The target is a transcriptional regulator from Paenibacillaceae that contains an XRE-family HTH domain.

Target sequence: MFHERLKNLREERKIRQMDVASKIGIARTTYASYEQGFREPDQSTLLKIADFFKVDIDYLLGRADTPFSNPSSHDPLNDPEMQLFFKDWDKLSPERQEEVKAFMRAQLRIQEEINNHKK

Starting minibinder: SPSRDEFRALMRQVIRRARANPDPAERRRFLRRIFEAALGALVGDGVISAEEGRRQVERLLALV

Computed backbone of the complex, before any changes:
């Protein structure tokens, strides 16, 4: 399911495997192996793929039937205030960067478990 | 940078998850926890002042 969804997303956009691989910073042959089902990406690469295609990670993993939970007419990630925040990210020590990312992953997991219990 | 790209991808998932929550108070609390952690790290490393960190949290909450 993952590899089929990945291939369909790329083909619908009429772009090459090289274009995706270049944008997310991996070798084309590595990306091709994901589409063929020979390898699965790690969590970091999976997040980059979801961001590139602008889809929910749950869609890629087969946990959702639609590529978006809530499509937005306004994308706050493109707002100048948010972009300034991303610019300052590189000024953090690597240890702090990993601590923040680990916290974000934990919060996303907790929220997913809460939502499952409310269903 | 690769770490920044990952942070941006995580932030996208955070925003999508927050917007999927129908309760505005829970949505705001979830976002505040994330923004306070990230901006607190910037304050702790001396990148921004504590006062500026607090102001940025409120500005970011207003964006979502």
């Amino acid at each position: 399911m993952f590899h089929e969804r990945l291939k369909n997303l790329r083909e619908e956009r009429k772009i090459r495997q090289m274009d995706v691989a270049s944008k997310i910073g991996i070798a084309r042959t590595t990306y091709a192996s994901y589409e063929q089902g020979f390898r699965e990406p790690d969590q970091s690469t999976l997040l980059k793929i979801a961001d590139f295609f602008k889809v929910d990670i749950d869609y890629l993993l087969g946990r959702a039937d639609t590529p978006f939970s809530n499509p937005s007419s306004h994308d706050p990630l493109n707002d100048p205030e948010m972009q300034l925040f991303f610019k300052d990210w590189d000024k953090l020590s690597p240890e702090r960067q990993e601590e923040v990312k680990a916290f974000m992953r934990a919060q996303l997991r907790i929220q997913e478990e809460i939502n499952n219990h409310k269903k | 940078s690769p770490s920044r790209d990952e942070f941006r991808a995580l932030m996208r998932q955070v925003i999508r998850r927050a917007r999927a929550n129908p309760d505005p108070a829970e949505r705001r609390r979830f976002l505040r926890r994330i923004f306070e952690a990230a901006l607190g790290a910037l304050v702790g490393d001396g990148v921004i002042s504590a006062e500026e960190g607090r102001r940025q949290v409120e500005r970011l909450l207003a964006l979502v």

All structures here, and every rise or fall in binding, are computed predictions that no measurement has confirmed.

Problem. What happens when the binder takes proline in place of Arg17, tyrosine in place of Arg19 and tyrosine in place of Leu63?

Solution. The modelled interface deteriorates, so the starting design remains the incumbent, the best so far and the base for the next round. Position 17 loses its salt bridge to target Asp58, position 19 loses its hydrogen bond to the backbone of target His74, and the binder shifts. Proline may also strain the first helix.

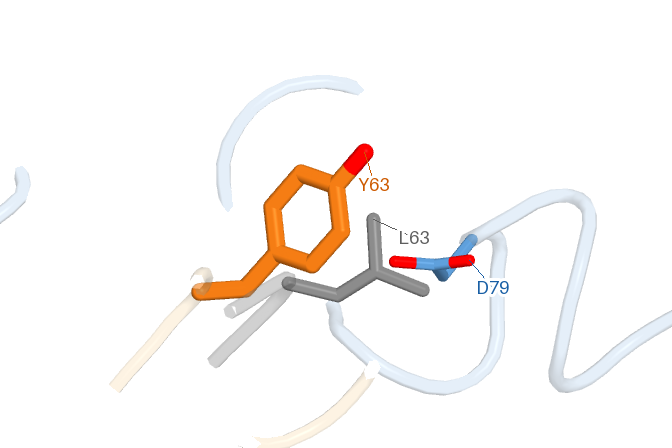
Tyrosine (orange) in place of Leu63 (gray) beside target Asp79 (blue), with the old binder laid onto the new pose. The close-ups each come from a single predicted structure, whose polar contacts are dashed; the text follows the consensus of the predictions, so the two can differ.

Problem. How about glutamate in place of Arg4, with phenylalanine in place of both Leu39 and Ala41?

Solution. The modelled interface deteriorates. Arg4 pairs with target Asp90 and lies against target Phe86, whereas Glu4 gives up both and faces the aspartate with a like charge. Repulsion is a plausible cause, though Phe41 also trades target Leu92 for Arg96, Glu99 and Val100.

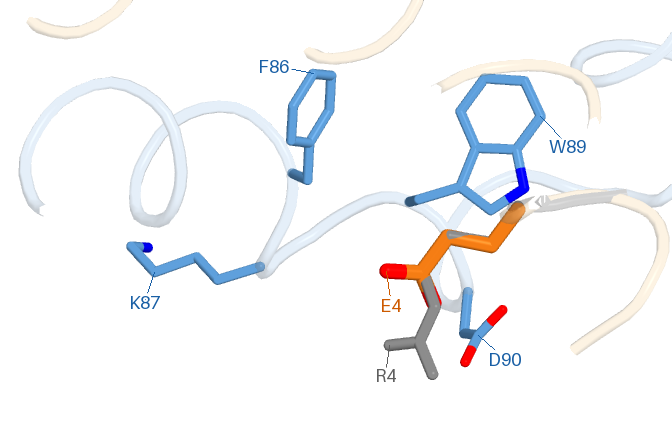
Glutamate in place of Arg4, with target Phe86, Trp89 and Asp90.

Problem. What follows from histidine in place of Arg8, alanine in place of Leu39 and methionine in place of Leu42?

Solution. The modelled interface holds steady, and a tie leaves the incumbent in place. His8 drops a salt bridge to target Asp51 but still meets target Phe86, while Ala39 and Met42 keep their partners, including target Phe85.

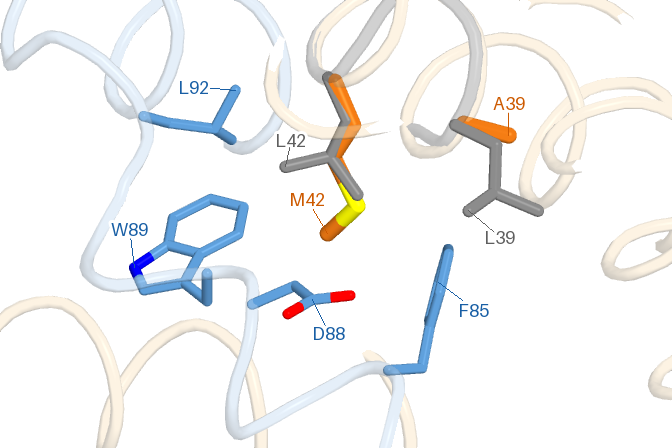
Methionine in place of Leu42 and alanine in place of Leu39, with target Phe85, Asp88 and Leu92.

Problem. What does serine in place of Ala37 do?

Solution. It leaves the modelled interface much as it is. Either small residue rests against target Phe103, so the added hydroxyl seems tolerated.

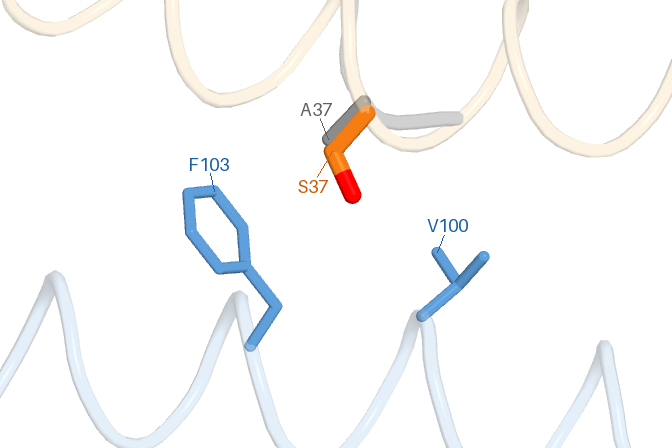
Serine in place of Ala37, with target Val100 and Phe103.

Problem. And glutamate in place of Asp45?

Solution. The modelled interface stays level. The longer acid loses the salt bridge to target Arg96 but keeps hydrogen bonding to target Ser93, suggesting that the bridge is dispensable.

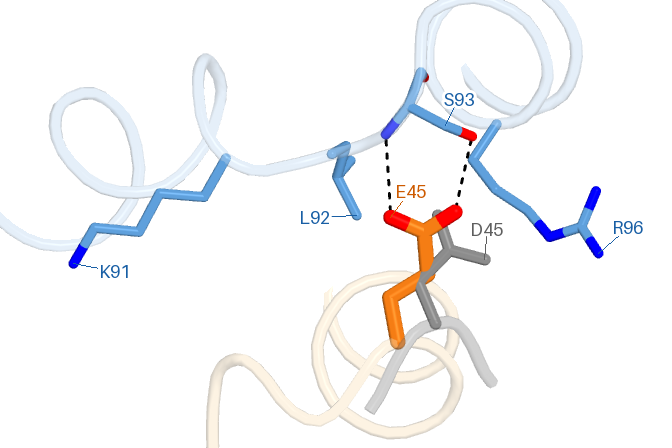
Glutamate in place of Asp45, with target Leu92, Ser93 and Arg96.

Problem. What comes of asparagine in place of Gly44?

Solution. The modelled interface is essentially unchanged. Both residues merely graze target Arg96, and the new amide finds no steady partner.

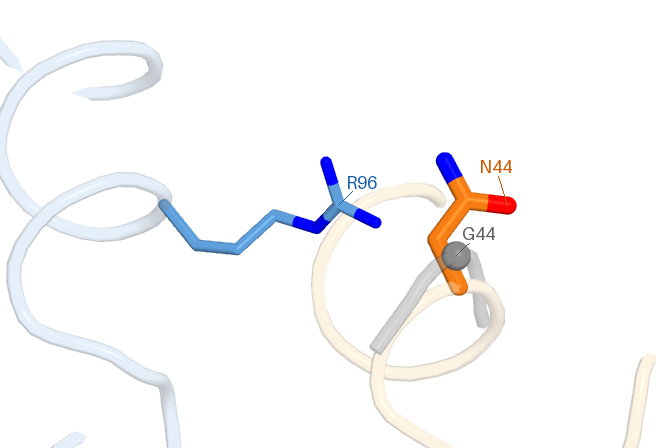
Asparagine in place of Gly44, with target Arg96.

Problem. How does arginine in place of Gln56 fare?

Solution. The modelled interface improves, and this design becomes the incumbent. Gln56, on the third helix, has no lasting contact with the target. Arginine lies along the target's Leu84 and forms salt bridges with its Glu81 and Asp88, so a long, positive side chain appears to suit this acidic patch.

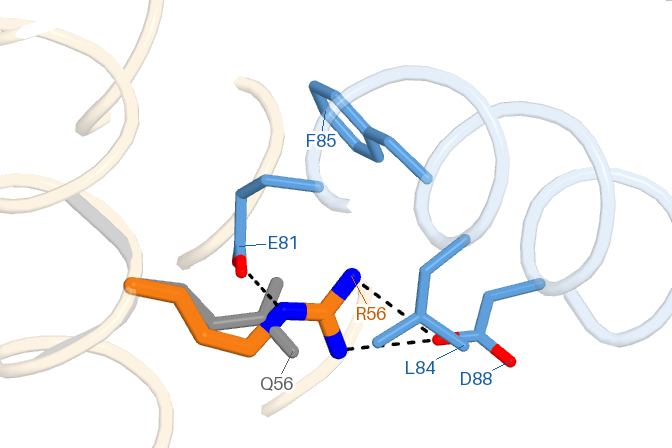
Arginine in place of Gln56, with target Glu81, Leu84 and Asp88.

Problem. What about glycine in place of Arg33, valine in place of Ala37 and phenylalanine in place of Leu42?

Solution. This round leaves the modelled interface level. Gly33 forfeits a hydrogen bond to target Gln107, Val37 stays against target Phe103, and Phe42 newly reaches target Trp89. These effects may cancel, or each may be small.

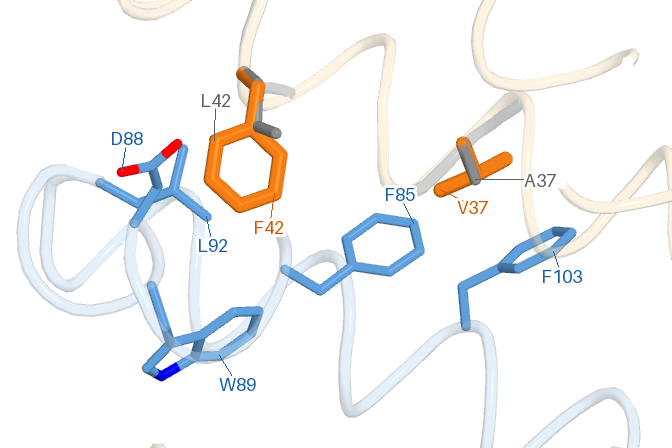
Phenylalanine in place of Leu42 and valine in place of Ala37, with target Phe85, Trp89 and Phe103.

Problem. What results from tryptophan in place of Phe7, isoleucine in place of Leu10 and tyrosine in place of Pro24?

Solution. The modelled interface deteriorates. Positions 7 and 10 keep their partners and position 24 has none, so their own contacts do not explain it. Elsewhere, binder Arg56 loses its bridge to target Glu81 and binder Leu60 leaves target Phe85, perhaps because reshaped side chains disturb the fit.

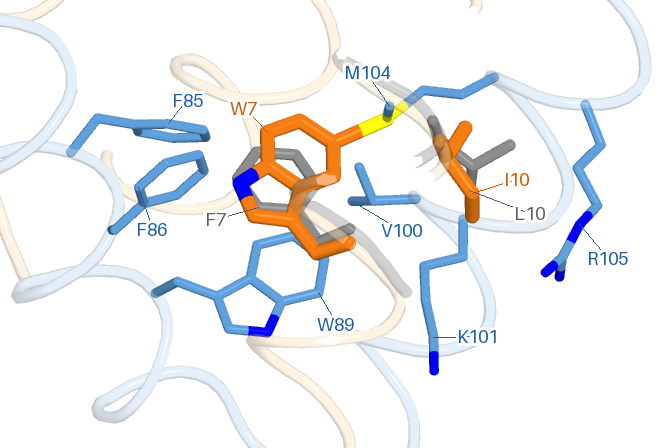
Tryptophan in place of Phe7 and isoleucine in place of Leu10, with target Phe85, Trp89 and Met104.

Problem. What does phenylalanine in place of Leu42 do alone?

Solution. The modelled interface holds steady, so the change is set aside. The ring adds contact with target Trp89, but binder Val47 and Arg56 lose their hold on target Asp88, possibly an even trade.

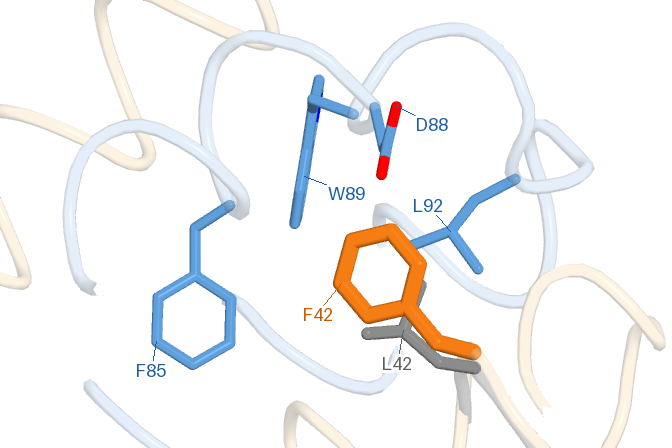
Phenylalanine in place of Leu42, with target Phe85, Asp88, Trp89 and Leu92.

Problem. How about lysine in place of Arg19, isoleucine in place of Arg33 and glutamine in place of Asp45?

Solution. The modelled interface neither improves nor deteriorates. Lys19 loosens from target Pro76, and Ile33 exchanges a hydrogen bond for nonpolar contact with target Phe103 and Gln107. Gln45 still bonds to the backbone of target Ser93, and the salt bridge to target Arg96 again seems expendable.

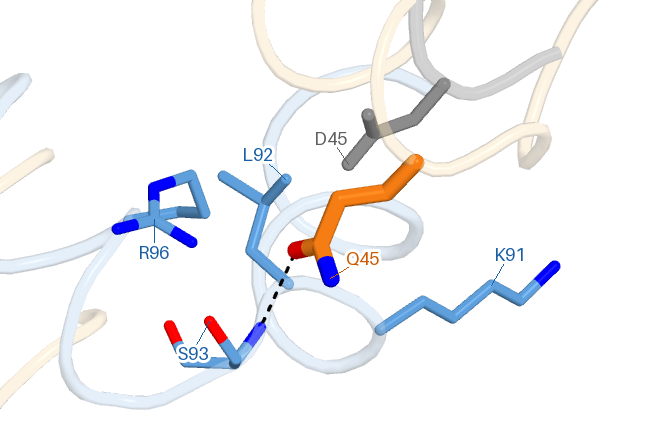
Glutamine in place of Asp45, with target Leu92, Ser93 and Arg96.

Problem. What follows from leucine in place of Arg19, alanine in place of Leu42 and phenylalanine in place of Leu60?

Solution. The modelled interface comes out about even. Leu19 leaves target Pro76, Ala42 only brushes target Phe85 and Leu92, and Phe60 keeps the leucine's neighbours. New contacts, such as a salt bridge from binder Arg59 to target Asp79, may compensate.

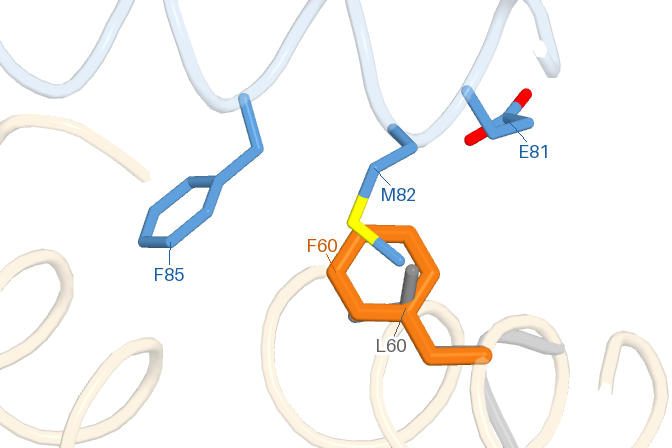
Phenylalanine in place of Leu60, with target Glu81, Met82 and Phe85.

Problem. What happens with asparagine in place of Pro2, arginine in place of Gln13 and phenylalanine in place of Leu42?

Solution. The modelled interface improves, and all three enter the incumbent. Asn2 makes no steady contact, Arg13 leans on target Leu108 as the glutamine does, and Phe42 again reaches target Trp89. Since Phe42 alone is neutral, the gain presumably needs at least one companion change, but the contacts do not show why.

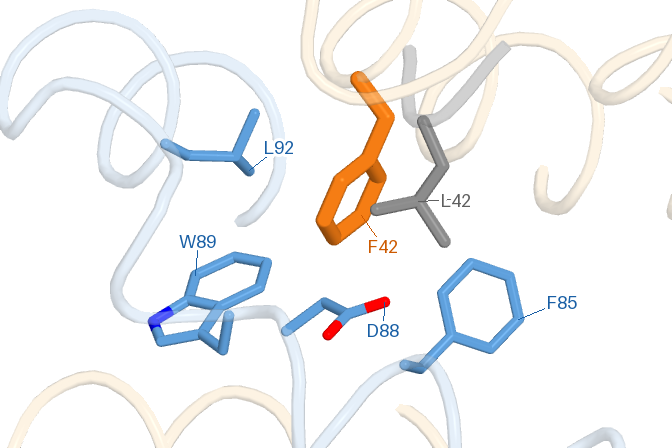
Phenylalanine in place of Leu42, with target Phe85, Asp88, Trp89 and Leu92.

Problem. What comes of tyrosine in place of Arg4, isoleucine in place of Leu10 and leucine in place of Val14?

Solution. Here the modelled interface deteriorates. Leu14 gains target Met104 and Gln107, but Tyr4, despite a hydrogen bond to target Asp58, abandons target Asp90 and Phe86. Removing Arg4 and introducing Ile10 each feature in an earlier setback, so both are suspects, though neither is isolated.

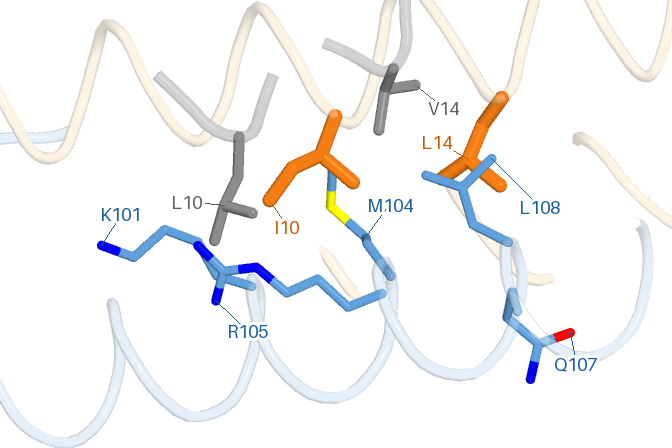
Isoleucine in place of Leu10 and leucine in place of Val14, with target Met104, Gln107 and Leu108.

Problem. How does tryptophan in place of Ala38 fare?

Solution. The modelled interface deteriorates. Alanine sits against the target's Phe85, and tryptophan spreads onto its Phe86 and Trp89 too. Meanwhile binder Arg4, Phe7 and Met11 lose target Phe86, Phe85 and Met82, respectively. The large ring probably wins its contacts by crowding its neighbours.

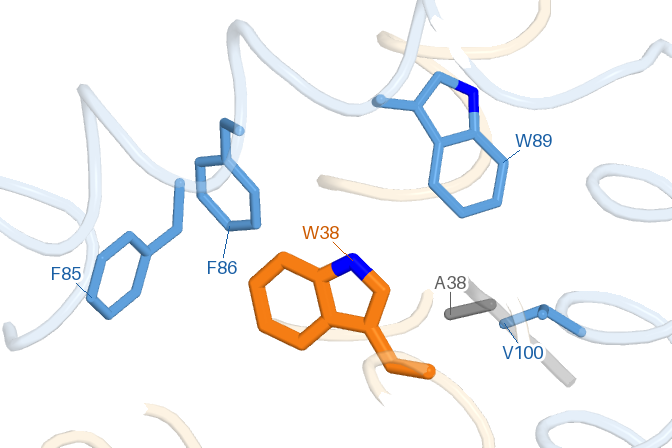
Tryptophan in place of Ala38, with target Phe85, Phe86 and Trp89.

Problem. What about phenylalanine in place of both Leu10 and Met11, with isoleucine in place of Arg12?

Solution. With these, the modelled interface deteriorates. Phe10 adds target Leu108 and Ile12 keeps target Leu77, but position 11 loses target Leu77 and Met82 while gaining Phe86. A rigid ring may follow this surface less well than flexible methionine, although any of the changes could contribute.

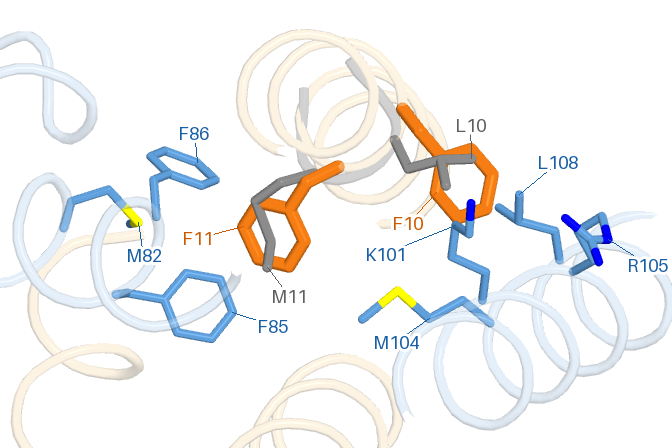
Phenylalanine in place of both Met11 and Leu10, with target Met82, Phe86, Met104 and Leu108.

Problem. What results from valine in place of Phe7, threonine in place of Arg17 and valine in place of Ile34?

Solution. The modelled interface improves, making this the incumbent. Val7 lets go of the target's Val100 yet retains its Phe85, Phe86, Trp89 and Met104, while Val34 releases target Phe103. Thr17 adds contact with target Glu112 and, through its own backbone, a hydrogen bond to target Asn115. Binder Arg13 and Glu26 gain salt bridges to target Glu112 and Lys118, respectively. Smaller side chains may let the helices settle better, but the credit belongs to the set.

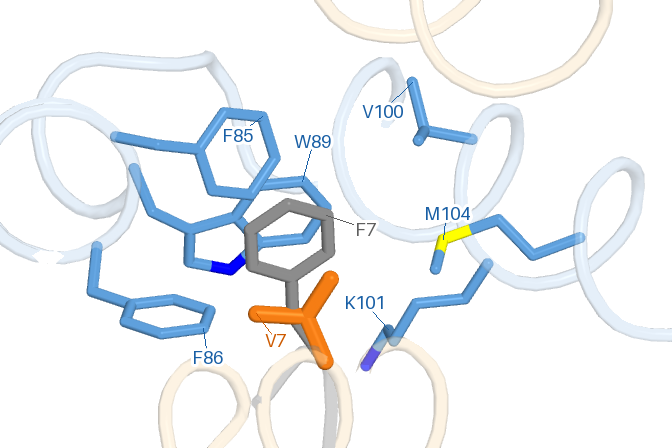
Valine in place of Phe7, with target Phe85, Phe86, Trp89 and Met104.

Problem. What does glutamine in place of Arg56 do now?

Solution. The modelled interface deteriorates, and arginine stays. Glutamine loses the salt bridge to target Asp88 and scarcely reaches target Leu84, and binder Arg55 parts from target Glu81. This lone reversal supports the predicted value of Arg56 in the altered binder too.

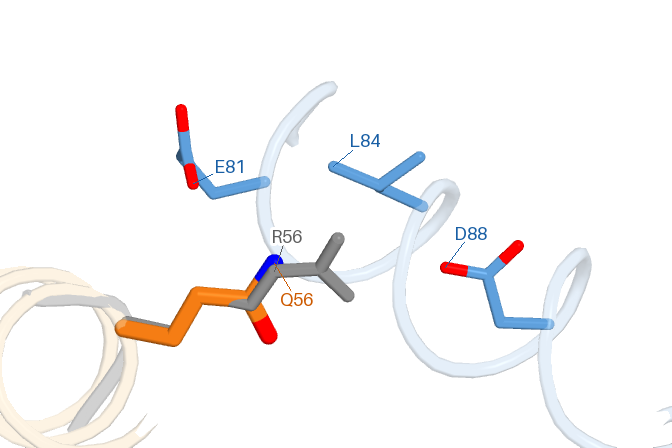
Glutamine in place of Arg56, with target Glu81, Leu84 and Asp88.

Problem. How about valine in place of Leu39, tyrosine in place of Phe42 and tryptophan in place of Val64?

Solution. The modelled interface deteriorates. Tyr42 hydrogen bonds to the backbone of target Phe85 and Lys87, but binder positions 7, 39 and 42 all stop nestling against that phenylalanine, and Trp64 only skims target Met82. The new polar bonds apparently fail to repay the lost hydrophobic contact.

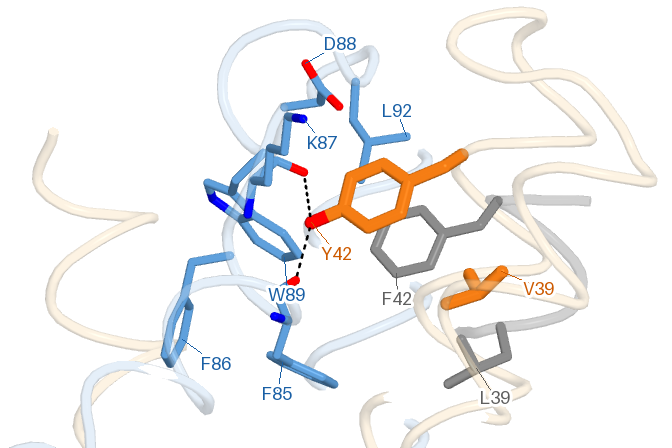
Tyrosine in place of Phe42 and valine in place of Leu39, with target Phe85, Lys87 and Trp89.

The best design is the incumbent from round seventeen, whose modelled interface is confidently predicted and improves greatly on the start. It carries Asn2, Val7, Arg13, Thr17, Val34, Phe42 and Arg56.

Final sequence: SNSRDEVRALMRRVIRTARANPDPAERRRFLRRVFEAALGAFVGDGVISAEEGRRRVERLLALV

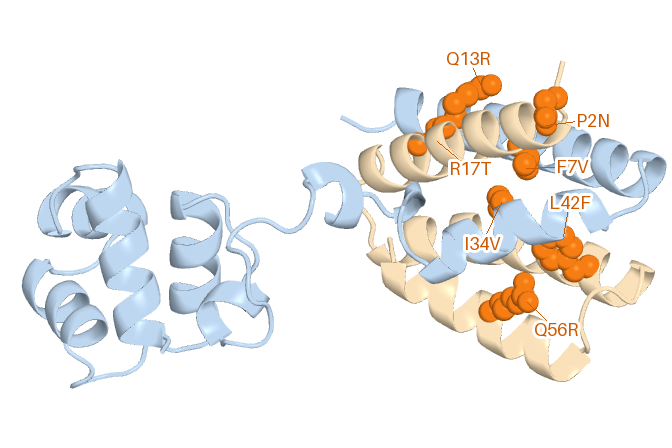
The final complex, with the target pale blue, the binder pale orange and side chains that differ from the start as orange spheres.

The predictions favor a binder that covers the target's Phe85, Phe86, Trp89 and Met104 with modestly sized hydrophobic side chains: Val7, Leu10, Met11, Val34, Ala38 and Leu39. Phe42 fits beside them, though it gives no gain alone. Around this core, they favor arginine facing the target's acids, most clearly at binder position 56 near target Glu81 and Asp88, and more tentatively at 4 and 13, opposite target Asp90 and Glu112. Binder Thr17 and Asp45 supply hydrogen bonds at the edges, where position 45 does not seem to need its charge.

The predictions disfavor tryptophan at binder position 38. With less certainty, because the changes come in groups, they also disfavor bulkier rings at 7, 10 and 11, isoleucine at 10, proline at 17, an acid facing target Asp90, and uncovering target Phe85.